# Interface replacements in a minibinder against a RidA family protein

The target is a RidA family protein from Microbacteriaceae.

Target sequence: MTEIIRTPGQSSVLPGAVRAGNLILTSGAIGTSVFATLRTEERTPFPQQAAEALAEVIRHVEDAGGTKDTILRIEVFLASKDFYPAWNAEFQKVWPEPGPARSVAIVELANPAILIELHAVAVAAE

Starting binder sequence: GKIKTFNMKAVITPDPDDDDGVFVFVRLPKEQRKYYLKNKELRKKIKEKQKELAEKYKGLPDDKVPEVDFDIEVEV

This is the structural model for those sequences.
């Protein structure tokens, strides 16, 4: 049986990532500063949310034994298509050369303060 | 086995769907990840610490995101 490992996430029951063998699947990652705004009228600007969500999803992969360069696919949920150019700019800072496979969908996210949520599929490094 | 102490941080955030509840994000230092992946007791103790901190920080103000340090000891 393949061992399944769950890495720390937002609670004792909600992991950051799940690893089976060398396959890593992350939970959805949002900008960490966004959590202080979810019950308020304050809004974190999109570029900051995107940079933070990227850092968080990469940390989830790293906790499970991967790296930013072993990420196979990034799934991107955006609150509006108007954010696509700013998202692309943040993505290219992390992967200026060809990087993970990518998909982008425009969706209503779980809270209006959330403008971007990222999910990664990765493999363990060596 | 040898007893090893792991110093870690947790980031505590409001839970938007529970006025008194919080989320507890434990941050694994890079050098500790290999121990986490191989050590079931360490994984269990981190989960227990998450529960402990979630109870301790009930009632966190909506605009606060405190960081706390803690230690965990396990046989490695």
């Amino acid at each position: 049986m393949t061992e399944i490992i769950r890495t720390p996430g937002q609670s004792s029951v909600l992991p950051g990532a799940v690893r089976a063998g060398n396959l890593i699947l992350t939970s959805g990652a949002i900008g960490t500063s966004v959590f202080a705004t979810l019950r308020t009228e304050e809004r974190t600007p999109f570029p900051q949310q995107a940079a933070e969500a990227l850092a968080e999803v990469i940390r989830h992969v790293e906790d499970a034994g991967g790296t930013k360069d072993t990420i196979l696919r990034i799934e991107v949920f955006l609150a509006s298509k108007d954010f696509y150019p700013a998202w692309n700019a943040e993505f290219q800072k992390v992967w200026p050369e060809p990087g993970p496979a990518r998909s982008v969908a425009i969706v209503e996210l779980a809270n209006p303060a959330i403008l971007i949520e990222l999910h990664a599929v990765a493999v363990a490094a060596e | 086995g040898k007893i090893k102490t792991f110093n870690m941080k947790a980031v505590i955030t409001p839970d938007p769907d529970d006025d008194d509840g919080v989320f507890v994000f434990v941050r694994l230092p890079k050098e500790q990840r290999k121990y986490y992946l191989k050590n079931k007791e360490l994984r269990k103790k981190i989960k227990e610490k998450q529960k402990e901190l979630a109870e301790k920080y009930k009632g966190l103000p909506d605009d606060k995101v405190p960081e706390v340090d803690f230690d965990i000891e396990v046989e490695v």

All structures and binding outcomes described here are computational predictions, not measurements.

## The helices and the strand pairing

The first candidate, K40H/R43K, leaves predicted affinity about the same. In the binder's second helix, His40 only grazes target Glu3, as lysine did. Lys43 loses arginine's salt bridge to Glu3 and most of its packing on target Ile5, which suggests that neither is essential. The starting design remains the parent sequence.

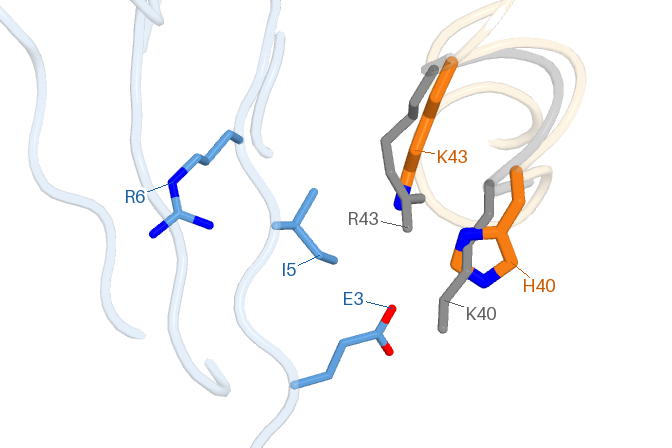
R43K and K40H near target Glu3, Ile5 and Arg6, with old side chains gray, new ones orange and target residues blue. The close-ups each come from a single predicted structure, whose polar contacts are dashed; the text follows the consensus of the predictions, so the two can differ.

With D63S, the modelled interface is no better or worse. This binder loop position only brushes target Ala36 with either side chain, so its charge appears to matter little.

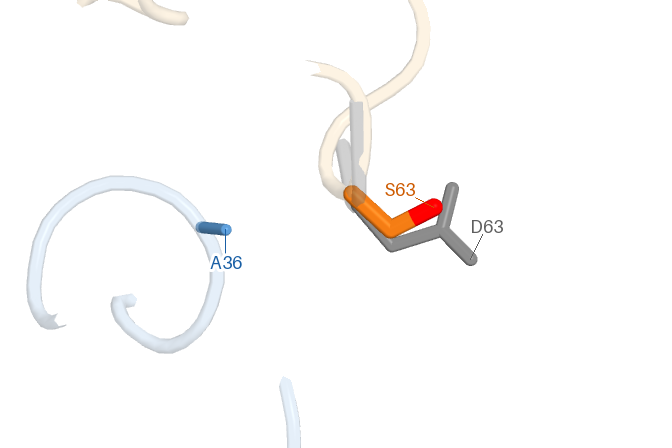
D63S beside target Ala36.

R27N/Y36D is predicted to impair binding severely. In the parent sequence, Arg27 on the second strand forms a salt bridge with target Glu56. Tyr36, on the first helix, lies against target Arg6, Thr7 and Pro8 and hydrogen-bonds to the Arg6 backbone. The candidate has no reliable pose. Losing the broad aromatic surface is a plausible cause, but the two replacements cannot be separated.

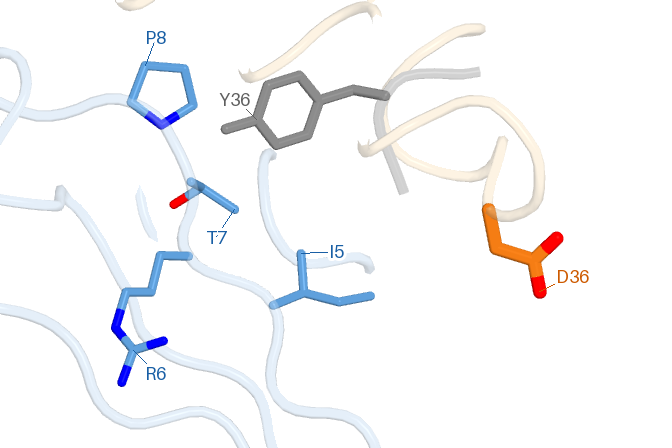
Y36D laid onto the earlier design's pose, with target Ile5, Arg6, Thr7 and Pro8.

Predicted affinity also falls sharply for T13D/V24D, which cannot be placed confidently on the target. Binder Thr13 normally rests on target Phe35, while binder Val24 pairs backbone to backbone with target Gln10. Aspartate favors strands less than either branched residue does, so the pair may destabilize the sheet that presents these contacts.

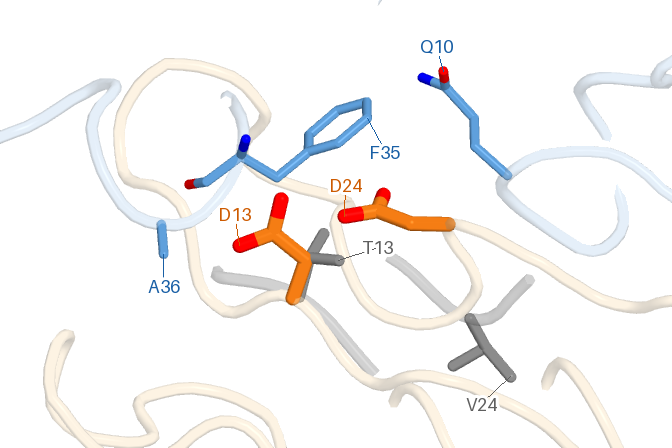
V24D and T13D laid onto the earlier design's pose, with target Gln10, Phe35 and Ala36.

## The Arg39 loop and the helical contacts

D19L/K51Y scores below the parent sequence. In a binder loop, Leu19 exchanges aspartate's salt bridge with target Arg39 for packing and a backbone hydrogen bond. Tyr51, in the second helix, largely loses lysine's contact with target Ser12. Both contacts change, and neither change can be assigned the decline.

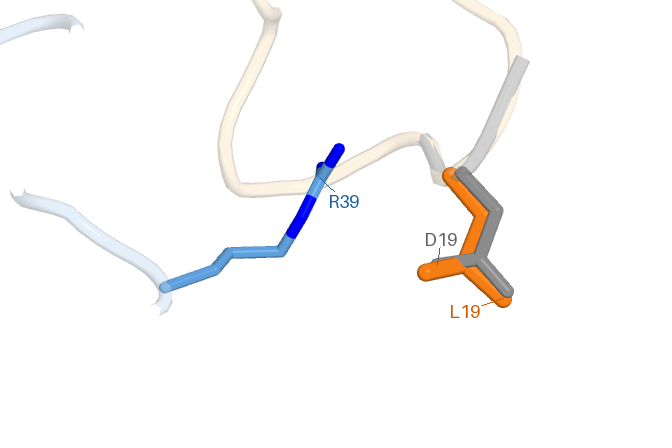
D19L beside target Arg39.

The modelled interface deteriorates with R43A/D63I. Binder Ala43 is too short to reach target Glu3 or Ile5, whereas Ile63 stays as peripheral to target Ala36 as aspartate was. Since lysine is tolerated at 43, the loss of a long side chain may matter more than the salt bridge, although D63I could contribute.

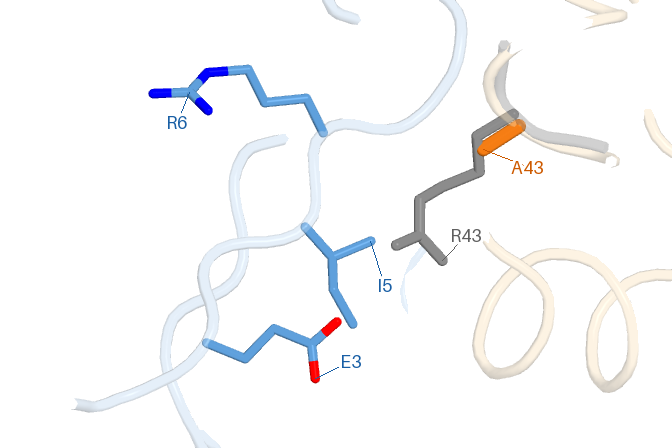
R43A with target Glu3, Ile5 and Arg6.

P16D/A54K has no clear effect on predicted binding. Binder Asp16 retains proline's loop packing on target Leu38 but trades the backbone hydrogen bond to target Arg39 for a bond to target Asn111, perhaps an even exchange. Helical position 54 makes no lasting contact before or after.

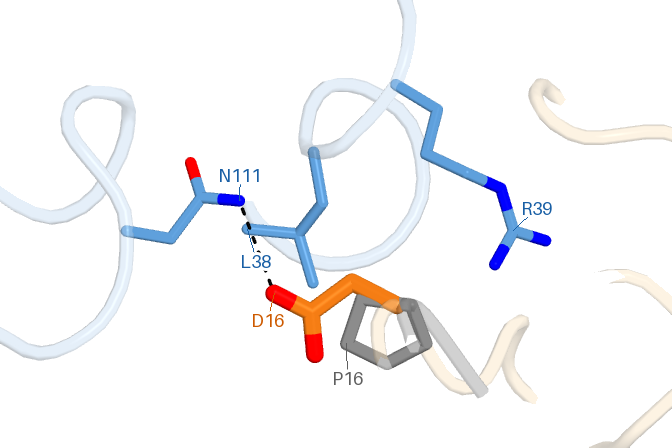
P16D with target Leu38, Arg39 and Asn111.

P16E/R27Y likewise scores level with the parent sequence. Binder Glu16 keeps the contacts with target Leu38 and Arg39 while packing and hydrogen-bonding against Asn111. Binder Tyr27 still lies on target Arg59, giving up both the salt bridge to Glu56 and the like-charge pairing with Arg59. These gains and losses may cancel.

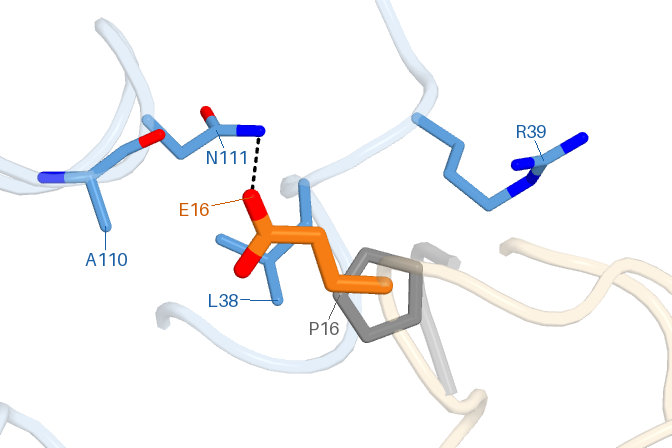
P16E with target Leu38, Arg39, Ala110 and Asn111.

Predicted affinity holds steady for L28F/R43Y. Binder Phe28 sits more loosely than leucine on target Pro8 and Asp63. Tyr43 leaves target Glu3 and Ile5 for Arg6, Thr7 and Pro8, while binder Tyr36 and Leu37 lose their packing on Arg6 and Ile5, respectively. The new ring seems to redistribute contact without a net benefit.

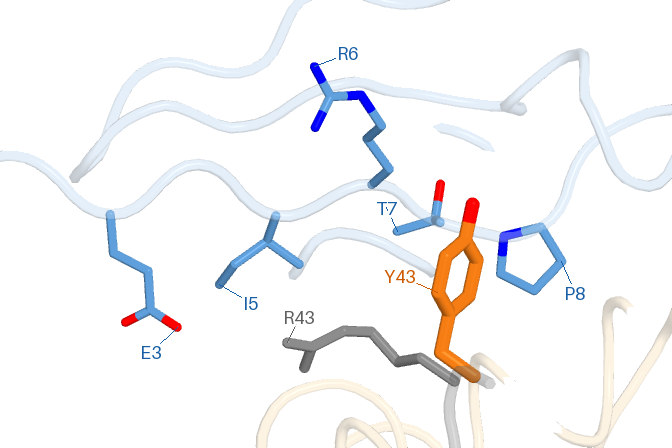
R43Y with target Glu3, Ile5, Arg6, Thr7 and Pro8.

R33H/K51Y neither improves nor impairs predicted binding. In the first helix, His33 preserves arginine's packing on target Glu62 and Asp63 and adds hydrogen bonds to the Glu62 backbone and to Asp63. Possibly offsetting this, binder Tyr51 leaves target Ser12 and binder Asp62 loses its salt bridge to target Arg39.

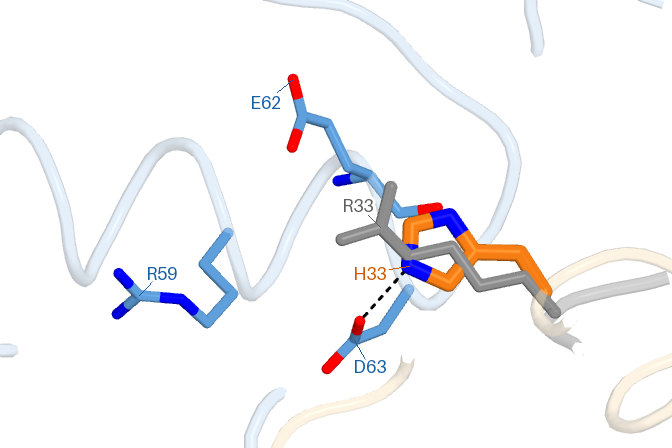
R33H with target Arg59, Glu62 and Asp63.

For D19Y/F23Y, the modelled interface is of much the same quality. Binder Tyr19 replaces the salt bridge to target Arg39 with a backbone hydrogen bond, and strand residue Tyr23 covers target Gln10 and Phe35 as phenylalanine did. Loss of that salt bridge alone is therefore unlikely to explain the D19L/K51Y result.

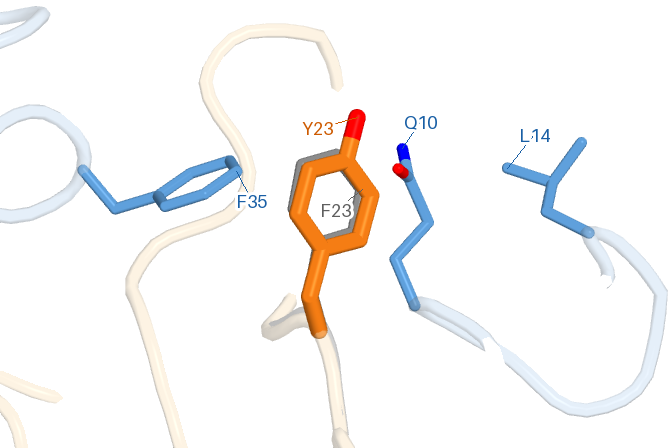
F23Y with target Gln10, Leu14 and Phe35.

Predicted affinity is lower for P16K/L37R. No dependable pose emerges. In the parent sequence, Leu37 of the first helix packs on nonpolar target Ile5 and Ala64, an awkward setting for a charge. Lys16 would also bring a positive charge near target Arg39, so either replacement could be responsible.

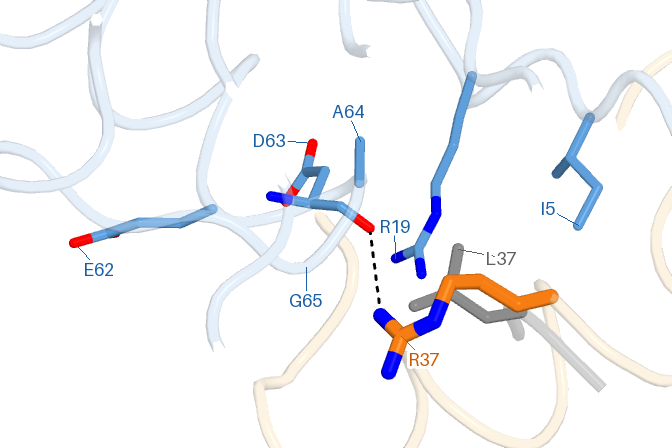
L37R with target Ile5, Arg19, Glu62, Asp63, Ala64 and Gly65.

R33N/L37N is also predicted to impair binding. Binder Asn33 only skims the target from Glu62 to Gly65, and Asn37 gives up leucine's packing for glancing contact with target Glu3 and Ile5. Short polar side chains apparently loosen the first helix's hold, despite a new contact between binder Lys30 and target Glu62.

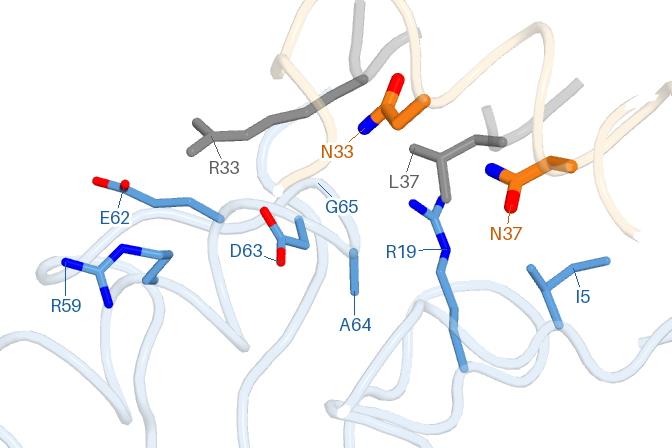
L37N and R33N with target Ile5, Arg19, Arg59, Glu62, Asp63, Ala64 and Gly65.

## The target surface from Thr32 to Arg39

T13S/D62V leaves predicted binding essentially unchanged. Binder Ser13 still meets target Phe35, and loop residue Val62 packs on target Arg39 without aspartate's salt bridge. Threonine's methyl group and this charge pair both appear dispensable.

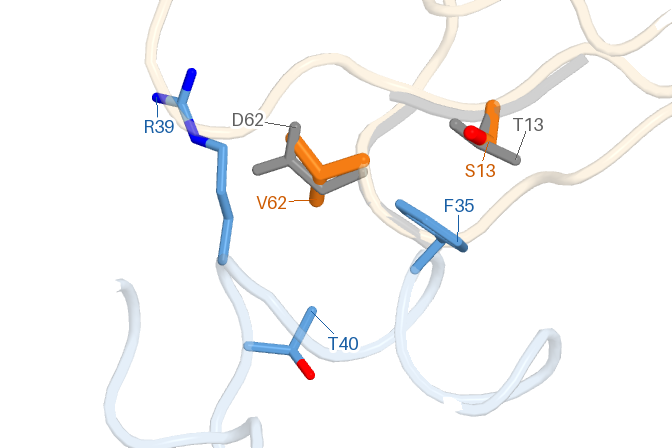
D62V and T13S with target Phe35, Arg39 and Thr40.

With P16A, predicted affinity rises. Binder Ala16 keeps the packing on target Leu38 and the backbone hydrogen bond to Arg39, and now packs on Arg39 too, although binder Tyr36 loses its packing on target Arg6. Since aspartate and glutamate brought no net gain in their candidates, a small neutral side chain may let the loop settle more closely. This candidate becomes the parent sequence.

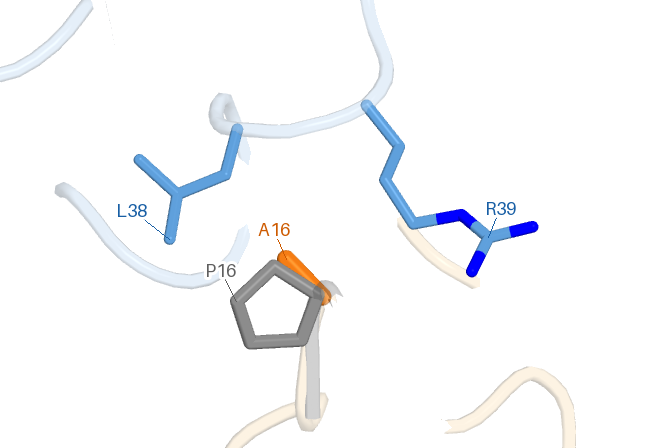
P16A with target Leu38 and Arg39.

D19G/R43Y scores about the same as this new parent sequence. Binder Gly19 substitutes a backbone hydrogen bond for the salt bridge to target Arg39, and the binder's Asp15 backbone also engages that arginine. Tyr43 trades the target Glu3 salt bridge for packing on Arg6, again accompanied by loss of the contact between binder Leu37 and target Ile5. Neither replacement is kept.

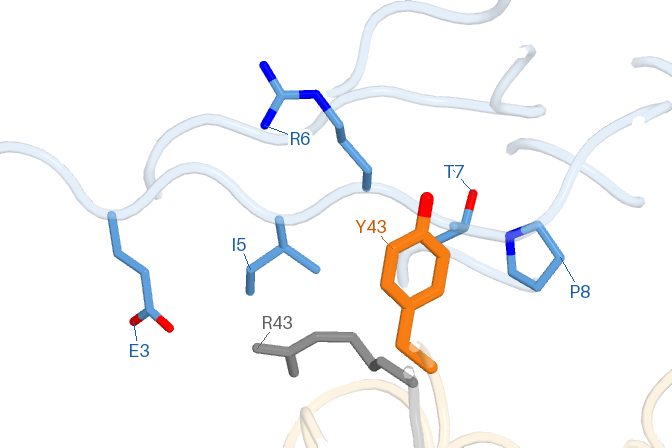
R43Y with target Glu3, Ile5, Arg6, Thr7 and Pro8.

The modelled interface improves with Q32A/V65I. Binder loop residue Val65 packed only on target Ala36, while the larger isoleucine also reaches Thr32 and Ser33. Binder position 32 makes no steady contact as either residue. The wider packing is the likelier explanation, though alanine could help by stabilizing the first helix. Both replacements join the parent sequence.

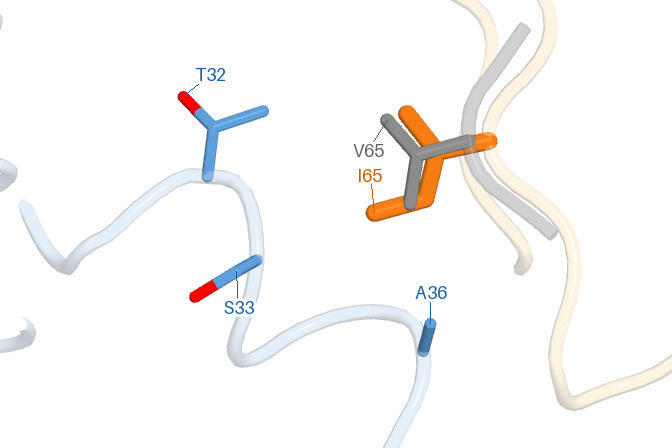
V65I with target Thr32, Ser33 and Ala36.

F23N/P66L is predicted to improve binding further. Binder Asn23 gives up phenylalanine's contact with target Phe35 but still packs on Gln10 and now hydrogen-bonds to it. Binder Pro14 regains contact with Phe35 and the Asp15 backbone bonds to target Arg39, while Ala16 leaves target Leu38. Position 66, in the third strand, has no steady contact before or after, so any effect there is presumably indirect. Both replacements are kept, with their separate contributions unresolved.

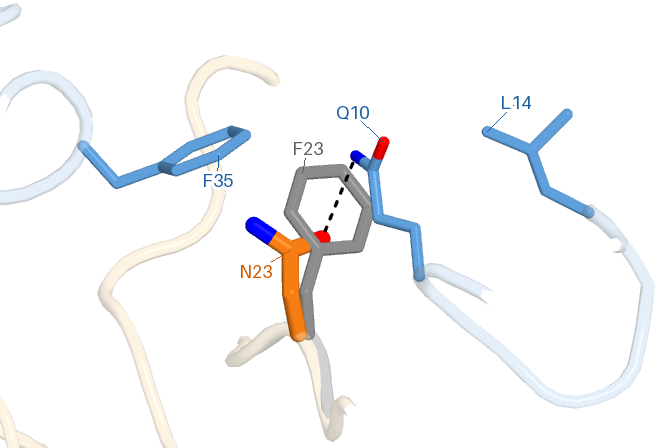
F23N with target Gln10, Leu14 and Phe35.

## The interface as a whole

The best design carries P16A/F23N/Q32A/V65I/P66L. Its predicted affinity is much higher than that of the starting design, and its interface is modelled with confidence.

Final binder sequence: GKIKTFNMKAVITPDADDDDGVNVFVRLPKEARKYYLKNKELRKKIKEKQKELAEKYKGLPDDKILEVDFDIEVEV

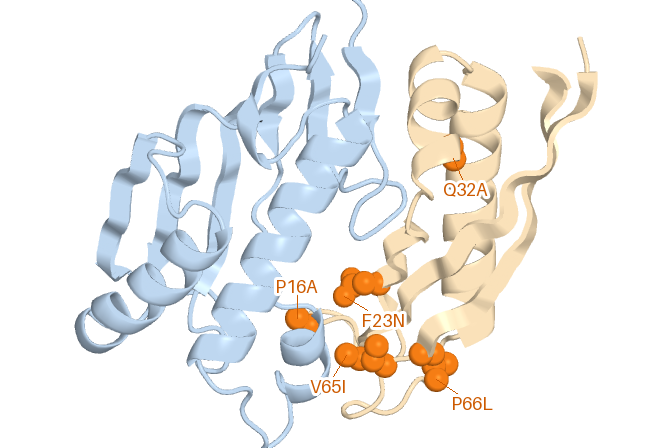
The whole final complex, with the target pale blue, the binder pale orange and the side chains that differ from the start as orange spheres.

The predictions favor a binder whose second strand pairs with target Gln10 through a strand-forming residue such as Val24, with Phe25 covering target Gly9, Gln10 and Phe35. At binder position 23, asparagine offers Gln10 a hydrogen-bonding partner, and an aromatic ring is not required. A small uncharged residue suits binder position 13 against Phe35.

On the helices, they favor an aromatic Tyr36 over target Arg6 to Pro8 and a hydrophobic Leu37 on target Ile5 and Ala64. Arginine or histidine suits binder position 33 against target Glu62 and Asp63, and a large side chain suits position 43. Binder Gln50, never varied, hydrogen-bonds to the target backbone at Gly9, Ser11 and Ser12.

In the loops, the predictions favor alanine at binder position 16 beside target Arg39, the only gain traced to a single replacement, and isoleucine at 65 against target Thr32, Ser33 and Ala36. The salt bridges from binder positions 19, 27, 43 and 62 each appear replaceable.

The choices to avoid, all judged from paired replacements, are aspartate at binder positions 13, 24 or 36, a polar or charged residue at 37, asparagine at 27 or 33, lysine at 16, alanine at 43, and Leu19 combined with Tyr51.